# Mutating a minibinder against an actinomycete AAA domain protein

The target was an AAA domain-containing protein from Actinomycetes, and the sequence used may represent just one domain. Its site consisted mostly of helices, with adjoining loops and a little strand.

Target sequence: MAASEIRPRRAAAQVRAALADTRVVLINGARQAGKSTLVKLVAGDRAVERRDLDRPQDRAAAVADPVGFVDQPGLLVIDEIQRVPELLLAIKVAVDDDPRAGRFLLTGSSRLFGMLAAPDALPGRMETVELWPFSQGELDGGPDGLSTPSSTQVRA

Starting minibinder, 78 residues: SREEIIAFARRLLREEGDDEDALQFAFFVIVLFPNVSKDFIREAIEQLEKQRGKTKDEEEKEELASMIRILRAQLKSQ

The target offered a hydrophobic surface, including Pro85, Leu88, Leu112, Met115 and Leu116, alongside the charged Arg83, Glu86 and Arg111. The binder met it mainly with helices 2 and 4, joined by parts of helix 1 and the loops. Nothing here was measured; every structure and outcome was predicted. Each design was made from the best one so far, called the baseline, and compared with it.

Design 1. The mutation p.Gln24Leu replaced a glutamine in binder helix 2 that lay against target Gln82. By prediction, it probably left the binder holding the target about as tightly, so the baseline stayed. The leucine touched target Pro85 and Leu112 as well as Gln82, but the binder shifted and its Asp21 lost a salt bridge to target Arg111. The gains and losses may have cancelled.

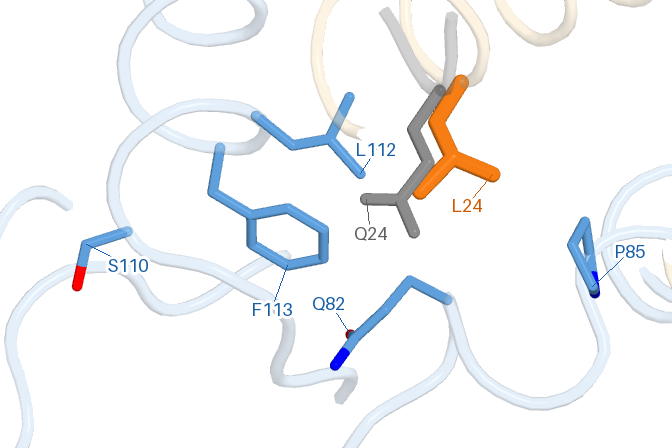
The p.Gln24Leu site, with the old side chain gray, the new one orange, and target Gln82, Pro85, Ser110, Leu112 and Phe113 blue. Throughout, dashed lines are the polar contacts of just the one model drawn; some don't hold up in repeat predictions, and the text doesn't count them.

Design 2. Also in helix 2, p.Phe27Met exchanged a ring resting on target Pro85 for a flexible chain. It weakened predicted binding and was dropped. The binder could not be placed reliably, leaving its new contacts unknown. Aromatic rings stack well against proline, and methionine may have been a poor substitute for that flat face.

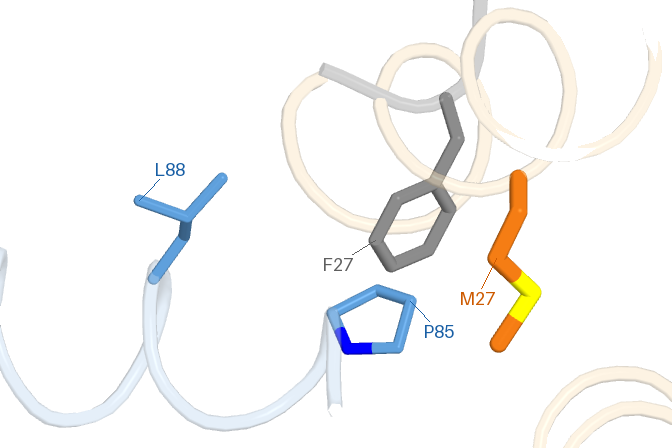
The p.Phe27Met mutation beside target Pro85 and Leu88.

Design 3. In helix 4, p.Ser66Ala changed a serine that touched target Pro85 and hydrogen-bonded to Glu86. With this mutation, computed binding came out stronger, and the design became the baseline. Alanine nestled against both target residues, while binder Ile70 reached target Leu89 and binder Leu32 gained a backbone hydrogen bond with target Arg125. Alanine's preference for helices and its small nonpolar surface plausibly outweighed the lost hydroxyl.

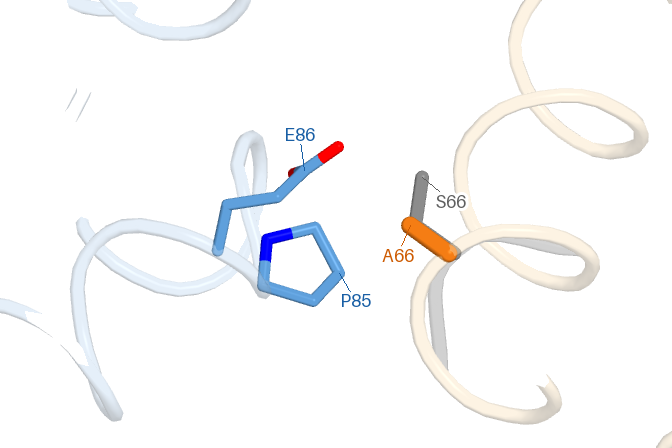
The p.Ser66Ala mutation with target Pro85 and Glu86.

Design 4. The mutation p.Phe28His altered a helix 2 ring surrounded by target Ile81, Gln82, Leu88, Phe113 and Leu116. On evaluation, this binder was predicted to bind far more weakly than the baseline and was discarded. No dependable arrangement of the complex emerged. Histidine is smaller and more polar, and burying its nitrogens among mostly hydrophobic neighbours was probably costly.

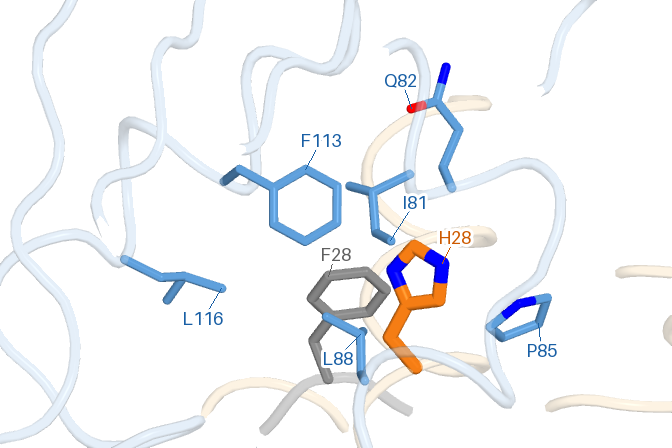
The p.Phe28His mutation among target Ile81, Gln82, Leu88, Phe113 and Leu116.

Design 5. At the end of helix 2, p.Leu32Ile reshaped a residue that contacted target Leu88, Leu122 and Met126 and shared a backbone hydrogen bond with Arg125. The change seemed to hurt modelled binding and was not kept. Isoleucine preserved all these interactions except the one with Met126. Branching nearer the backbone may have left it unable to reach that methionine.

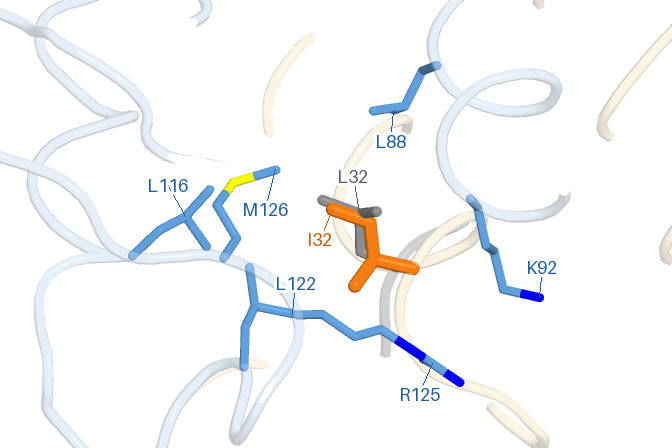
The p.Leu32Ile mutation with target Leu88, Leu122, Arg125 and Met126.

Design 6. The mutation p.Phe27Ala removed the helix 2 ring that, in this baseline, covered target Pro85 and Leu88. It probably left the binder attached far less tightly, according to the prediction, and was rejected. The binder's position was uncertain. Alanine's penalty was larger than methionine's had been, suggesting that hydrophobic bulk mattered here as well as ring shape.

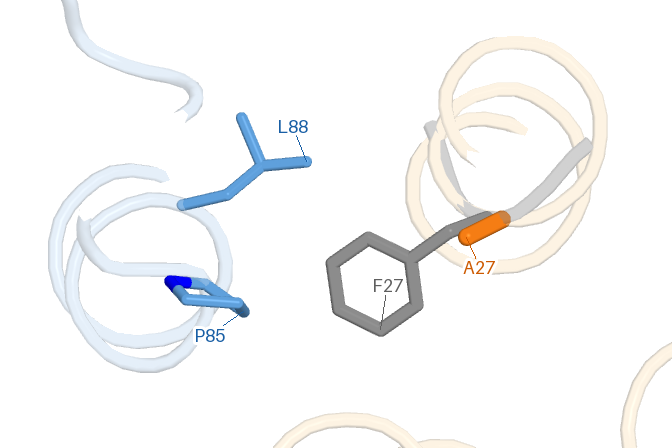
The p.Phe27Ala variant laid onto the earlier design's pose, with target Pro85 and Leu88.

Design 7. In helix 1, p.Ile5Leu replaced a residue that only grazed target Met115, Ala118 and Ala121. It greatly strengthened predicted binding and was carried forward. Leucine settled against target Ala121, and binder Leu12, Asp21 and Gln24 gained contacts with target Met115, Ser109 and Leu112, respectively. Some interactions disappeared, including the salt bridge from binder Asp21 to target Arg111. Leucine suits helices better than isoleucine and may have improved how the binder sat, although the contacts alone did not explain so large a gain.

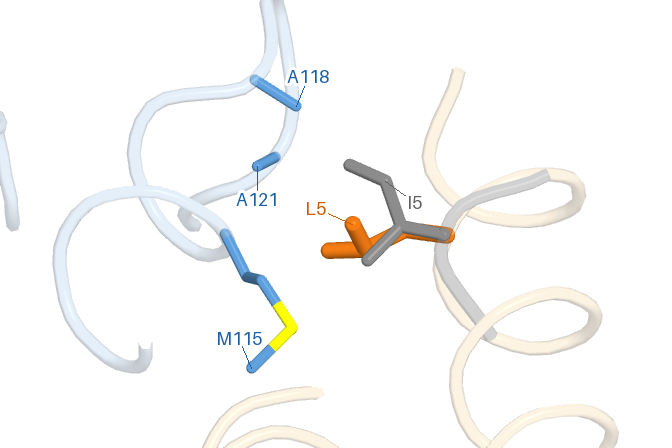
The p.Ile5Leu mutation near target Met115, Ala118 and Ala121.

Design 8. The mutation p.Phe8Arg put a charged side chain in helix 1 where a ring had leaned on target Met115. With it, modelled binding came out stronger, giving a new baseline. Arginine only brushed Met115, and binder Leu12 lost its contact with that residue too. The contacts therefore offered no explanation for the improvement.

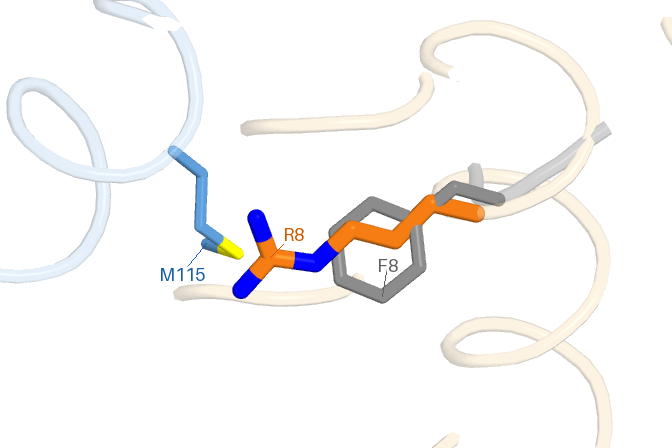
The p.Phe8Arg mutation beside target Met115.

Design 9. In helix 4, p.Met67Leu substituted a branched side chain for a methionine lying against target Pro85. Once evaluated, this binder was expected to bind far more weakly than the baseline and was set aside. It had no reliable placement on the target. Both residues are hydrophobic and similar in size, so the position may have depended on methionine's slender, flexible shape.

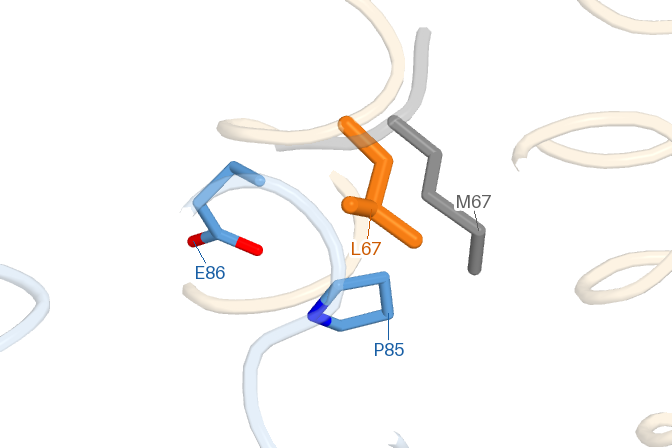
The p.Met67Leu mutation with target Pro85 and Glu86.

Design 10. The mutation p.Asp19Lys reversed the charge of a binder loop residue that formed a salt bridge with target Arg111. The change seemed to do next to nothing to predicted binding, and the aspartate stayed. Lysine found no lasting partner, but binder Asp21 traded its hydrogen bond to target Ser109 for a salt bridge to Arg111. A neighbouring acid thus appeared to cover the loss.

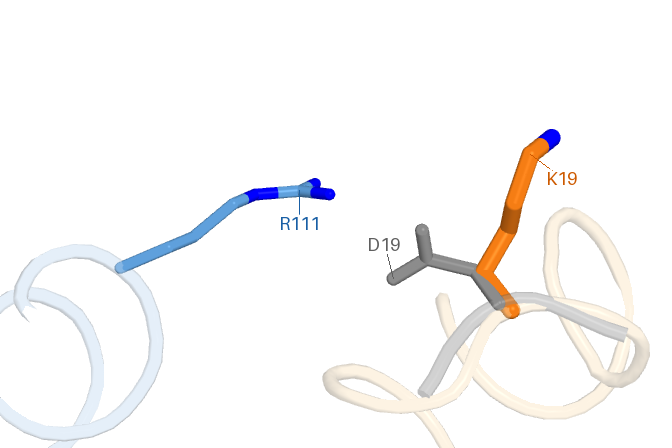
The p.Asp19Lys mutation near target Arg111.

Design 11. The pair p.Phe28Trp/p.Val31Asp altered helix 2. Binder Phe28 had contacted target Leu88, Leu112 and Leu116, while binder Val31 had touched target Leu88 and Leu89 and made a backbone hydrogen bond with Lys92. Together, the mutations probably left the binder holding far less tightly, as computed, and neither was kept. No trustworthy pose resulted. An oversized ring, a charge beside leucines, or both could have been responsible.

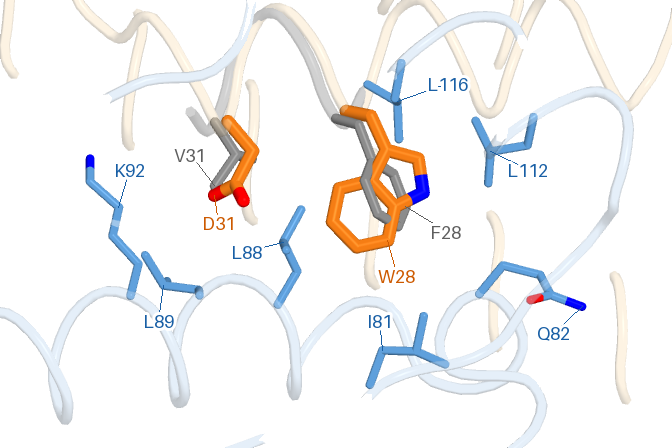
The p.Phe28Trp/p.Val31Asp variant laid onto the earlier design's pose, with target Leu88, Leu89, Lys92, Leu112 and Leu116.

Design 12. In helix 4, p.Ile70Pro replaced a side chain resting on target Pro85 and Glu86. It sharply weakened predicted binding and was discarded. The new proline touched target Leu89 instead. Although some contacts formed elsewhere, binder Glu59 lost its salt bridge to target Arg83, and binder Phe27 came away from target Leu88. Proline lacks the backbone hydrogen that a helix uses for bonding, so it probably distorted this segment.

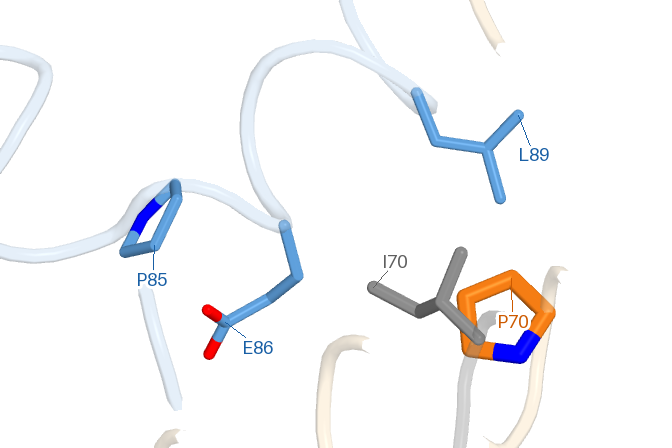
The p.Ile70Pro mutation with target Pro85, Glu86 and Leu89.

Design 13. The pair p.Arg2Ala/p.Glu63Ile changed a helix 1 arginine that skimmed target Asp120 and a helix 4 glutamate that lay along target Arg83 in a salt bridge. With both, computed binding came out stronger, and both entered the baseline. Binder Ala2 scarcely reached target Ala121, whereas Ile63 pressed against target Arg83 and Pro85. Binder Arg8 and Gln24 gained hydrogen bonds to the backbones of target Met115 and Gln82, respectively, though binder Val31 lost its bond with target Lys92. Extra nonpolar cover for Pro85 may have helped, but neither mutation was tested alone.

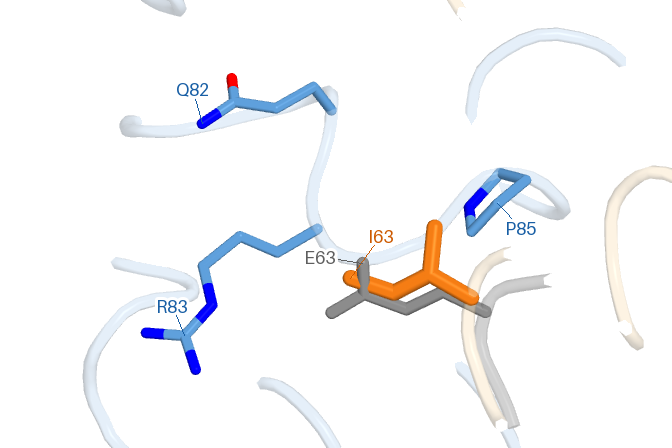
The p.Glu63Ile mutation with target Gln82, Arg83 and Pro85.

Design 14. In helix 2, p.Asp21Lys reversed the charge of a residue that hydrogen-bonded to target Ser109 and touched Arg111. On evaluation, this binder was predicted to bind far more weakly than the baseline and was dropped. Its placement could not be established. The longer, positive lysine probably forfeited the hydrogen bond and was repelled by the arginine.

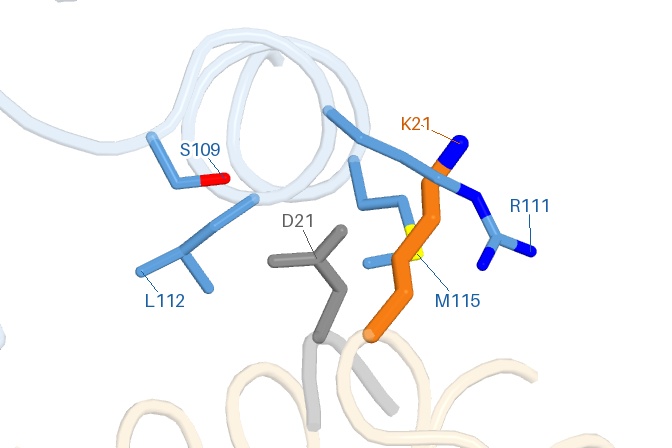
The p.Asp21Lys variant laid onto the earlier design's pose, with target Ser109, Arg111, Leu112 and Met115.

Design 15. The pair p.Val31Phe/p.Glu59Tyr replaced a helix 2 valine touching target Leu88 and Leu89 and a helix 4 glutamate salt-bridged to target Arg83. The change seemed to hurt modelled binding badly, so the baseline stood. No convincing complex emerged. Phenylalanine may have crowded the leucines, and tyrosine could not supply the negative charge, but their effects could not be separated.

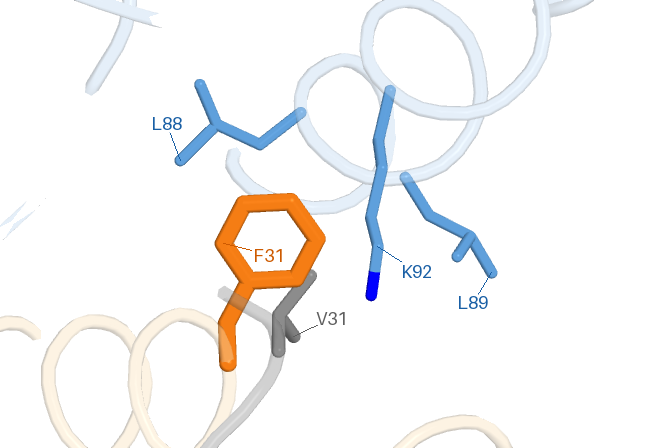
The p.Val31Phe mutation with target Leu88, Leu89 and Lys92.

Design 16. The mutation p.Ala66Ile enlarged the helix 4 alanine sitting against target Pro85. In the prediction, it probably left the binder attached less tightly, and alanine was retained. Isoleucine touched both Pro85 and Glu86, but binder Arg69 lost its salt bridge to target Glu86 and binder Ile70 lost contact with Pro85. Taken with the serine comparison, this suggested that a small nonpolar residue fitted best, leaving room for its neighbours.

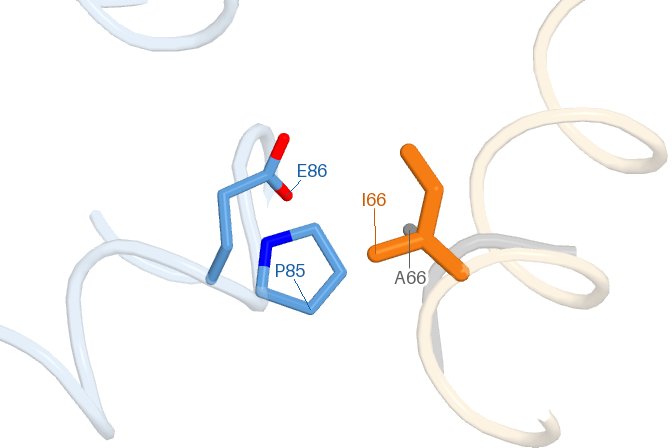
The p.Ala66Ile mutation beside target Pro85 and Glu86.

Design 17. In helix 4, p.Met67Val shortened the side chain that met target Pro85. It greatly weakened computed binding and was rejected. As with leucine at this position, the binder could not be placed with confidence. Both replacements were branched and shorter than methionine, supporting the inference that reach and flexibility mattered.

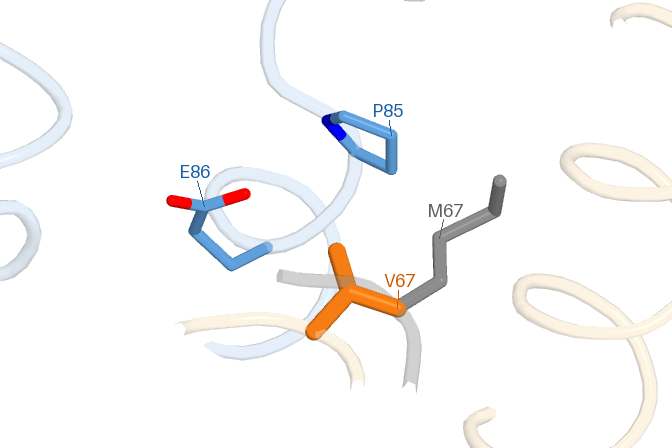
The p.Met67Val mutation beside target Pro85 and Glu86.

The best design overall was design 13, which carried p.Arg2Ala/p.Ile5Leu/p.Phe8Arg/p.Glu63Ile/p.Ser66Ala. It was predicted to bind far better than the starting minibinder, and its interface was modelled with confidence.

Final sequence: SAEELIARARRLLREEGDDEDALQFAFFVIVLFPNVSKDFIREAIEQLEKQRGKTKDEEEKEILAAMIRILRAQLKSQ

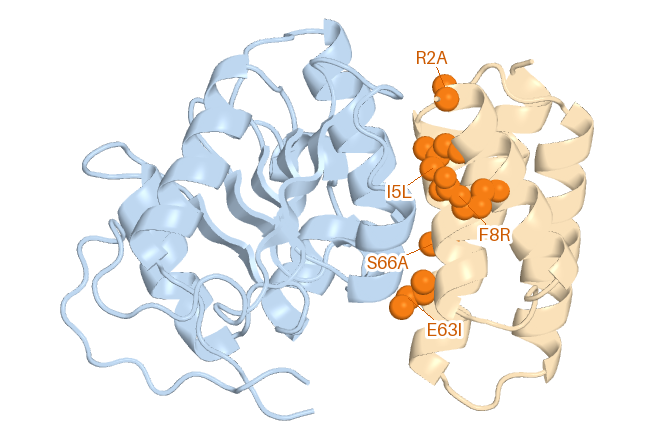
The whole final complex, with the target pale blue, the binder pale orange and the side chains that differ from the start as orange spheres.

For this target, the predictions favored a closely fitted hydrophobic face on binder helix 2. Phe27 supplied a ring for target Pro85 and Leu88, Phe28 lay among target Leu88, Leu112 and Leu116, and Leu32 reached target Met126 where isoleucine did not. Binder Val31 met target Leu88 and Leu89, though its replacements were tested only alongside other mutations. On helix 4, the predictions favored surrounding target Pro85 with a small Ala66, a flexible Met67 and the nonpolar Ile70 and Ile63, the last supported only together with Ala2. In helix 1 they preferred Leu5 and, for unclear reasons, Arg8.

Around this core, the favored design paired binder Glu59 with target Arg83, binder Arg69 with target Glu86, and binder Asp21 with target Ser109. Binder Glu16 and Asp19 faced target Arg111, although Asp19 appeared replaceable. The predictions argued against a positive charge at binder position 21, smaller or more polar substitutes for the rings at 27 and 28, bulk at 66, shorter branched chains at 67, and proline at 70.